Interviewer: How does an antibody grip a surface where acidic and basic side chains crowd among small hydrophobic patches? That is the problem at this largely helical site on a Burkholderiales phospholipase/carboxylesterase/thioesterase domain-containing protein.

The target sequence, possibly a single domain: MIRFLAQLQSAYDIDPQKTVISGFSQGGILSASVALSAPECVAGFGVLSGRILPELEPHLAGTERLAKLRGFIGHGECDSKLPVTWAQRSDRLLDELGVAHLTRLYPIDHEISAAMQADFLQWLQGVTKAH

The starting antibody Fv, numbered sequentially along each chain: VH: EVQLQESGPSLVKPSQTLSLTCSVTGDSDDDDSWSWIRKFPGNKLEYMGYIFYADITSYHPSLKSRISITRDTSKNQHYLQLSSVTTEDTATYYCANIPRGYWGEGTLVTVSA VL: DIVLTQSPATLSVTPGDSVSLSCRASQSIFPNLHWYQQKSHESPRLLIKYVSQLLSGIPSRFSGSGSGTDFTLSINSVETEDFGMYFCQQVVQSSRTFGGGTKLEIK

Predicted starting complex, target first:
């Protein structure tokens, strides 16, 4: 994924400071993994009903490399596939790593609500304009 | 409800190693991280470092050669060691889980001949 | 290393007053700035993370703002339990440097 993003950004003259990677469920897991291990490739990441894998720990970038990164965590309080405790753990991990982020919980199951989508899009606008 | 308590000697001689224990009681997450912060006379705070998932630590650069933070998950304890202390290391030492808002009461350690 | 300069060093106010505490960084650090409170004989606590995000349980009379190098903690209508020390902290470098603090005291 990281090599693909670098090739795409070079081929299309895409500014990494205006690139956000996000996804739902496993796509959110992958998005966090790429961003936290290679923070120079993106300006931000979104974890929509996903989690940050404990196995990622040995591959985390150092604190100063993570300082420019922005995160969004959206999760259902009633999520039956990935319990909401994963979002709460992700929120605390990002606090400890010094990654600025927004965490929002919703009264839904394993899904994306209209409210989550609206909050993510508003956050996304803030990240791309902060450059 | 999580409670943290620092323990160790209140007086340490220069050139010795300061050793403190943070004991955690209550329903704590096994994967939490713990920080050490100290407050000098004159109300100056210094972030000393943290331990995350046993082997991953981050330390204040000025302390890196003298500090060690370790944990024993079976005892639910975290340890601070600061070697080669001087009188400038006299401070109140806190252990904390800062994001969750859990702090020990702090323990005053005086370094004096 | 990033230096945080807090002003004023002491702020004397009457309960009910609204106040602003300043923190200025030696380089741009937005949004990697936290605010802590420490009351007499208590441990420090985190009030605000990332400039403006209040932690759970922190009264809404507290707010944070700022950009670049200039950051402000505001207290709307100070209450008697608010007196104590306030510190800003940078979370860009592993030193995680604190400012020198502002003492909020009763007039």
């Amino acid at each position: 994924m990281i090599r693909f993003l670098a090739q795409l950004q070079s081929a299309y003259d895409i500014d990494p400071q205006k690139t956000v990677i996000s996804g739902f469920s496993q796509g959110g897991i992958l998005s966090a993994s790429v961003a936290l291990s290679a923070p120079e490739c993106v300006a931000g990441f979104g974890v929509l009903s996903g989690r940050i894998l404990p196995e990622l720990e040995p591959h985390l970038a150092g604190t100063e490399r993570l300082a420019k990164l922005r995160g969004f965590i959206g999760h259902g309080e009633c999520d039956s596939k990935l319990p909401v405790t994963w979002a709460q753990r992700s929120d605390r991990l990002l606090d400890e790593l010094g990654v600025a982020h927004l965490t929002r919980l919703y009264p839904i199951d394993h899904e994306i609500s209209a409210a989550m989508q609206a909050d993510f899009l508003q956050w996304l606008q803030g990240v791309t304009k902060a450059h | 409800e999580v409670q943290l308590q620092e323990s160790g000697p209140s007086l340490v001689k220069p050139s010795q190693t300061l050793s403190l224990t943070c004991s955690v009681t209550g329903d704590s997450d096994d994967d939490d991280s713990w920080s050490w912060i100290r407050k000098f006379p004159g109300n100056k705070l210094e972030y000393m470092g943290y331990i995350f998932y046993a082997d991953i630590t981050s330390y204040h650069p000025s302390l890196k050669s003298r500090i060690s933070i370790t944990r024993d998950t079976s005892k639910n304890q975290h340890y601070l060691q600061l070697s080669s202390v001087t009188t400038e290391d006299t401070a109140t030492y806190y252990c904390a889980n800062i994001p969750r808002g859990y702090w020990g009461e702090g323990t005053l350690v005086t370094v004096s001949a | 290393d990033i230096v945080l300069t807090q002003s004023p060093a002491t702020l004397s106010v009457t309960p009910g007053d609204s106040v602003s505490l300043s923190c200025r960084a030696s380089q741009s650090i937005f949004p990697n700035l936290h605010w802590y409170q420490q009351k007499s004989h208590e441990s420090p606590r985190l009030l605000i993370k990332y400039v403006s995000q209040l932690l759970s349980g922190i009264p809404s009379r507290f707010s944070g703002s700022g950009s670049g190098t200039d950051f402000t903690l505001s207290i709307n209508s100070v209450e008697t339990e608010d007196f104590g020390m306030y510190f800003c902290q940078q979370v860009v470098q592993s030193s995680r440097t604190f400012g020198g603090g502002t003492k909020l005291e009763i007039k």

Designer: Every structure and binding effect here is a computed judgment of a modelled interface, not a measurement.

Interviewer: Is light Ser94→His, in CDR-L3, a stronger or weaker binder than its parent?

Designer: Weaker, by prediction. The serine only grazes target Glu64, and with histidine no reliable binding arrangement emerges. The ring may be too bulky there. We keep serine.

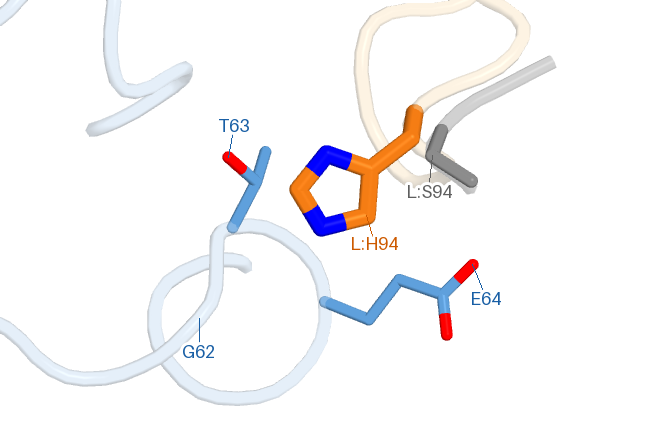
Light Ser94→His near target Thr63 and Glu64, with the old side chain gray, the new one orange and target residues blue. Each close-up shows one of several predicted models, with close polar atoms joined by dashes; the text counts only contacts that most of the models share.

Interviewer: Would heavy Pro99→Phe, in CDR-H3, mature affinity?

Designer: Yes, by a large predicted margin. Proline rests against target Asp95, while phenylalanine reaches both Asp95 and Glu96, plausibly covering more of their nonpolar stems. Light Tyr50 gains a hydrogen bond to the target's Asp95 backbone, though some packing elsewhere is lost. This mutant becomes the parent.

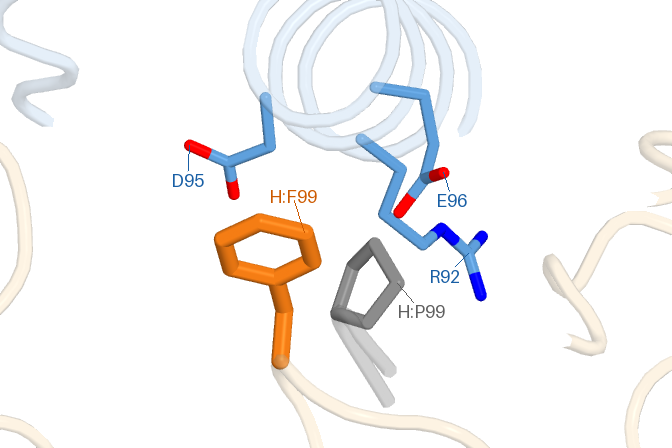
Heavy Pro99→Phe with target Arg92, Asp95 and Glu96.

Interviewer: Is binding gained or reduced with heavy Phe52→Leu, light Phe30→Trp and light Lys49→Gln together?

Designer: Sharply reduced in the model, which cannot place the mutant with confidence. In the parent, heavy Phe52 lies against target Arg92 and Leu93, light Phe30 brushes target Arg70, and light Lys49 forms a salt bridge with target Asp95. Lost packing, added bulk or lost charge could each be responsible. The parent stays.

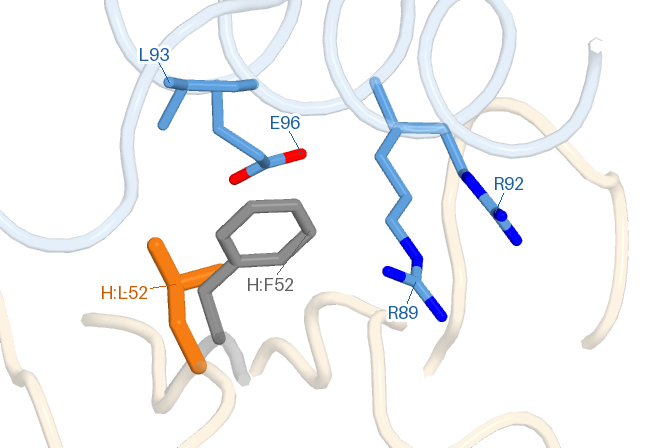
Heavy Phe52→Leu, overlaid on the earlier pose, with target Arg89, Arg92, Leu93 and Glu96.

Interviewer: Is light Phe30→Tyr likely to gain or lose affinity?

Designer: Neither; predicted affinity holds. Both rings merely skim target Arg70, so the hydroxyl seems to add little. Phenylalanine stays.

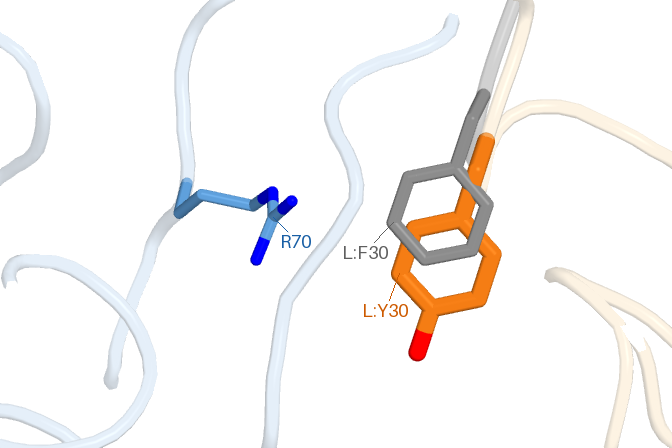
Light Phe30→Tyr beside target Arg70.

Interviewer: Where does light Gln93→Asn belong: stronger, weaker or unchanged?

Designer: Among the weaker binders, computationally. Glutamine faintly contacts target Thr63 and Glu64, and the shorter asparagine sits against Glu64. Those contacts don't explain the loss. We retain glutamine.

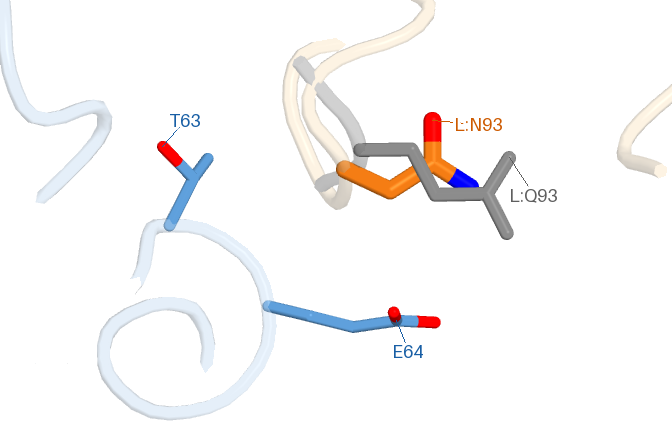
Light Gln93→Asn near target Thr63 and Glu64.

Interviewer: Is combining heavy Asp29→Asn, heavy Phe99→Leu and light Val91→Asp neutral?

Designer: No, it is predicted to be very detrimental, leaving no dependable complex. It removes the charge pairing with target Arg92, shrinks the side chain over target Asp95 and Glu96, and puts an acid near target Gly98. We can't apportion the blame, and none is kept.

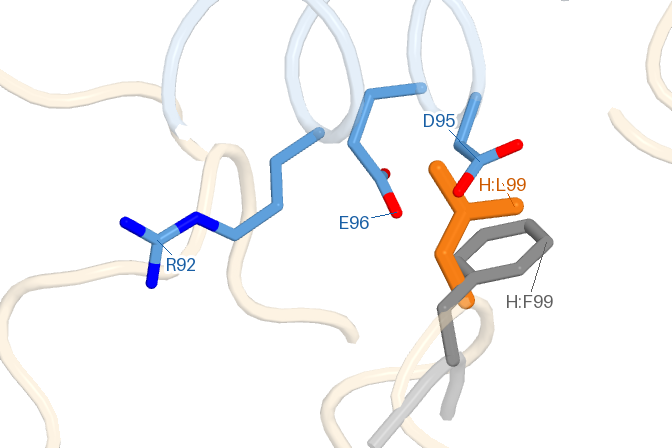
Heavy Phe99→Leu, overlaid on the earlier pose, with target Arg92, Asp95 and Glu96.

Interviewer: Which describes light Arg96→Leu better, stronger or weaker?

Designer: Far weaker, as modelled. The arginine forms a salt bridge with target Glu96 and hydrogen-bonds to its backbone. Leucine's side chain can do neither, which probably explains why the docking becomes uncertain. Arginine stays.

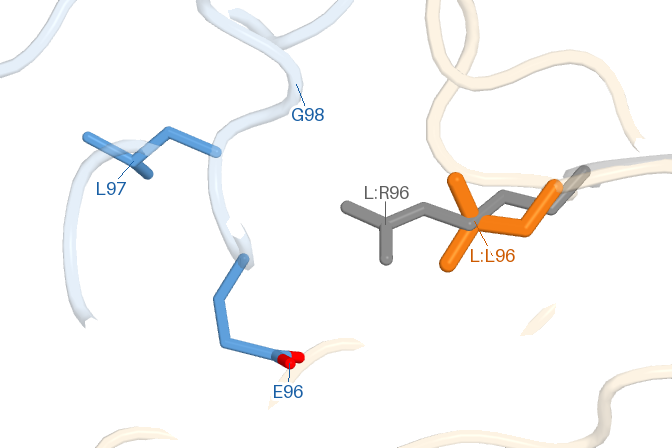
Light Arg96→Leu, overlaid on the earlier pose, with target Glu96, Leu97 and Gly98.

Interviewer: Would heavy Ser33→Gly, heavy Phe99→Thr and light Tyr50→Lys count as affinity maturation?

Designer: No, predicted affinity erodes badly, and no trustworthy placement remains. Heavy Ser33 loses the hydroxyl that bonds to target Glu96, and heavy position 99 loses its ring. So does light position 50, where tyrosine covers target Gly98, Val99 and Ala100 and bonds to nearby backbone. Any of these could matter, so the parent stands.

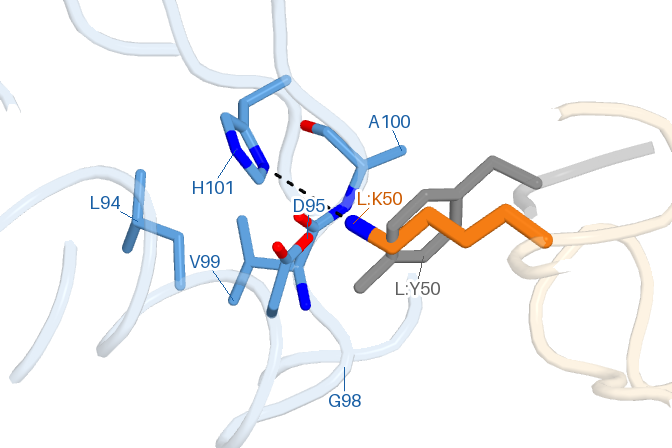
Light Tyr50→Lys with target Leu94, Asp95 and Gly98 through His101.

Interviewer: Do heavy Ser33→Asp, light Tyr50→Glu and light Val91→Gln gain or reduce binding?

Designer: They greatly reduce it in the prediction, again without a credible complex. Aspartate would face target Glu96, and glutamate would replace the ring near target Asp95, so repulsion is plausible. Light Val91 has only a glancing contact with target Gly98. The effects aren't separable, and all are dropped.

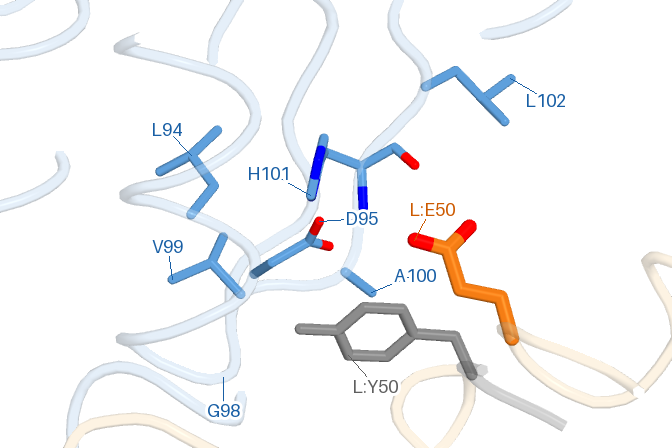
Light Tyr50→Glu, overlaid on the earlier pose, with target Leu94, Asp95 and Gly98 through Leu102.

Interviewer: How would you assess light Pro31→Glu, in CDR-L1?

Designer: Likely to gain affinity, the model says. Proline simply leans on target Arg70, whereas glutamate forms a salt bridge with it. Light Phe30 also settles against target Ala67 and Lys68, and light Val91 against target Gly98. Matching the arginine's charge probably drives the gain. This is the new parent.

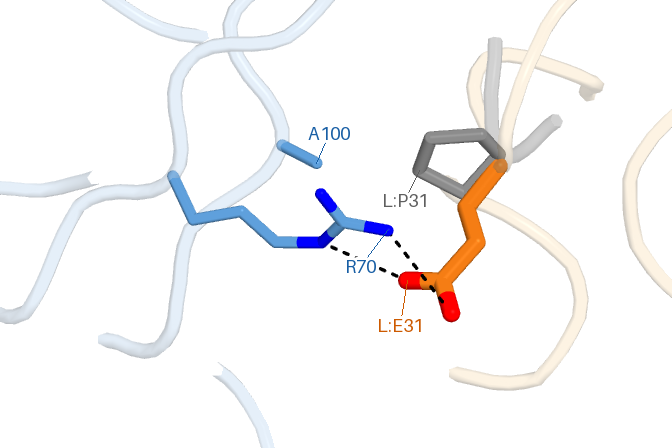
Light Pro31→Glu with target Arg70 and Ala100.

Interviewer: Which bin takes heavy Ile56→Arg, light Phe30→Tyr and light Val92→Ala together?

Designer: Stronger binder, by prediction. Heavy position 56 trades packing against target Glu57 for a salt bridge with it. Light Tyr30 keeps the contacts with target Ala67 and Lys68, while light Ala92 sits more loosely than valine by target Glu64 and Ala67. The charge pair is a tempting explanation, but it isn't tested alone. All three carry forward.

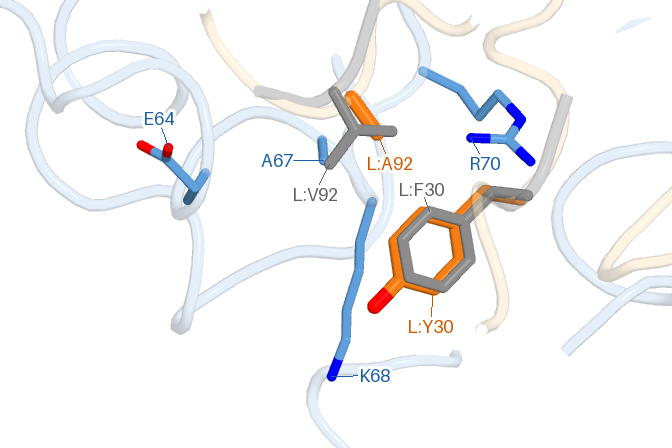
Light Val92→Ala and light Phe30→Tyr with target Glu64, Ala67, Lys68 and Arg70.

Interviewer: Is light Asn32→Tyr neutral for binding?

Designer: No, the computed effect is severely detrimental. Asparagine hydrogen-bonds to the backbone of target Ala67, and with tyrosine the model finds no convincing fit. A large ring probably can't occupy that close approach. We keep asparagine.

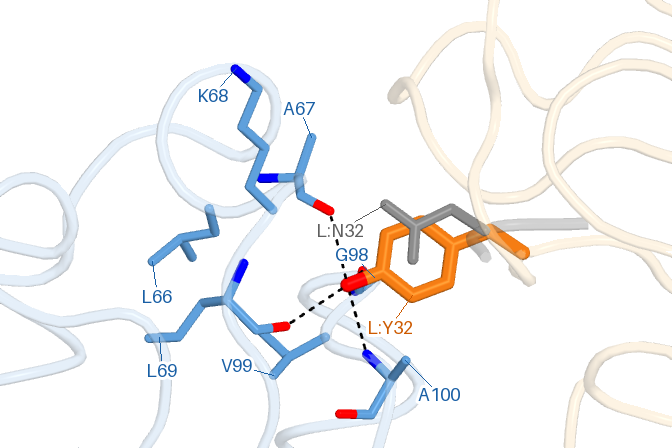
Light Asn32→Tyr with target Leu66 through Leu69 and Gly98 through Ala100.

Interviewer: Is heavy Tyr53→Leu, in CDR-H2, stronger or weaker?

Designer: Neither; it is expected to bind equivalently. Tyrosine hardly reaches target Leu93, while leucine nestles against both Leu93 and Glu57. The extra packing brings no evident benefit, and the parent is unchanged.

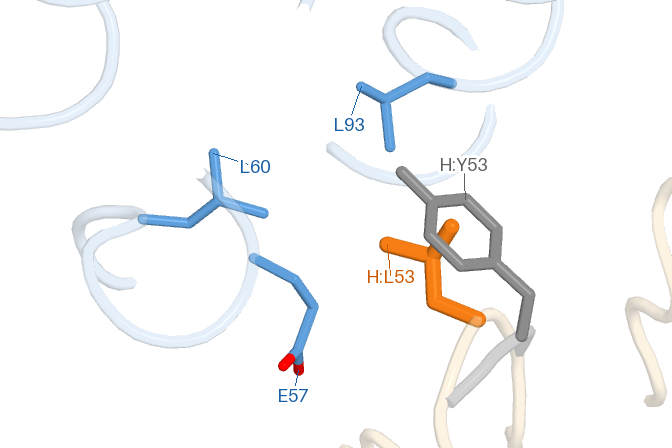
Heavy Tyr53→Leu, with the old binder overlaid on the new pose, near target Glu57, Leu60 and Leu93.

Interviewer: Does heavy Tyr53→Leu with heavy Gly101→Arg and light Tyr50→Phe mature affinity?

Designer: Yes, predicted affinity improves. Light Phe50 gives up tyrosine's hydrogen bonds to the target backbone, but still covers target Gly98 through His101 and also lies against Asp95. Heavy Leu53 just grazes target Glu57, and heavy position 101 has no lasting contact before or after. Light Ser94 gains a hydrogen bond to target Glu64. Since the leucine is neutral alone, the other replacements or the combination presumably account for the gain. All are kept.

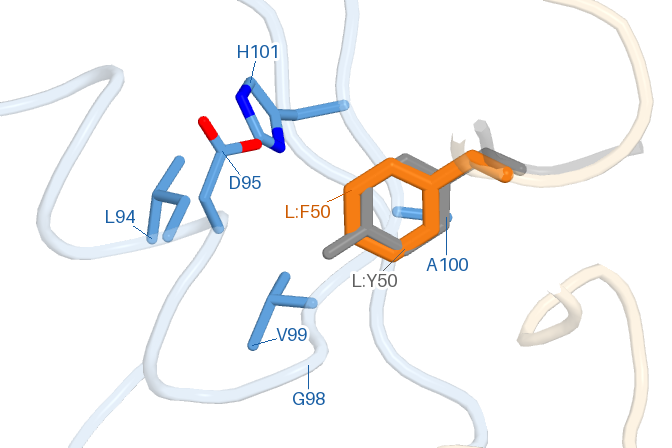
Light Tyr50→Phe with target Leu94, Asp95 and Gly98 through His101.

Interviewer: Which design is best overall?

Designer: That last mutant, predicted to bind far better than the start, with a confidently modelled interface. It carries heavy Leu53, Arg56, Phe99 and Arg101, and light Tyr30, Glu31, Phe50 and Ala92.

Its sequence: VH: EVQLQESGPSLVKPSQTLSLTCSVTGDSDDDDSWSWIRKFPGNKLEYMGYIFLADRTSYHPSLKSRISITRDTSKNQHYLQLSSVTTEDTATYYCANIFRRYWGEGTLVTVSA VL: DIVLTQSPATLSVTPGDSVSLSCRASQSIYENLHWYQQKSHESPRLLIKFVSQLLSGIPSRFSGSGSGTDFTLSINSVETEDFGMYFCQQVAQSSRTFGGGTKLEIK

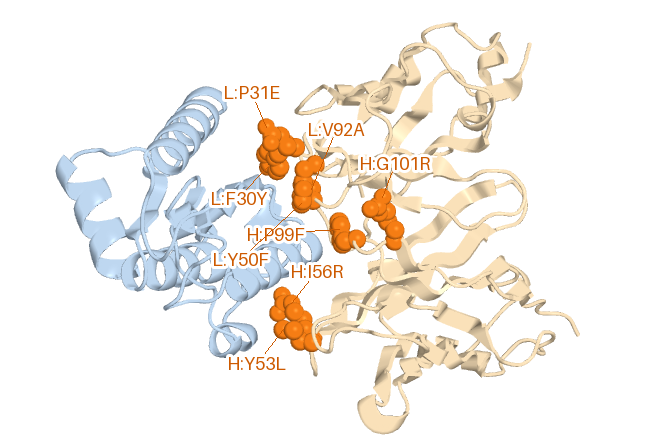
The final complex, with the target pale blue, the binder pale orange and side chains that differ from the start as orange spheres.

Interviewer: What does this target want from a binder?

Designer: The predictions favor locally matched charges. Heavy Asp29, Asp31 and Asp32 meet target Arg89 and Arg92, light Glu31 meets target Arg70, and light Lys49 meets target Asp91 and Asp95. Heavy Arg56 is less certain, since it ends up against target Leu60 without its salt bridge.

They favor aromatic rings at heavy 99, over target Asp95 and Glu96, and at light 50, over target Gly98 through His101, where the hydroxyl appears dispensable. Heavy Phe52 adds packing on target Leu93. Hydrogen bonds come from light Arg96 and heavy Ser33 at target Glu96, and from light Asn32 at target Ala67.

They disfavor bulky rings at light 32 and 94, shortening light Gln93, and leucine in place of light Arg96. Acids facing target Asp95 and Glu96 also look unwise, though that evidence comes only from combined replacements.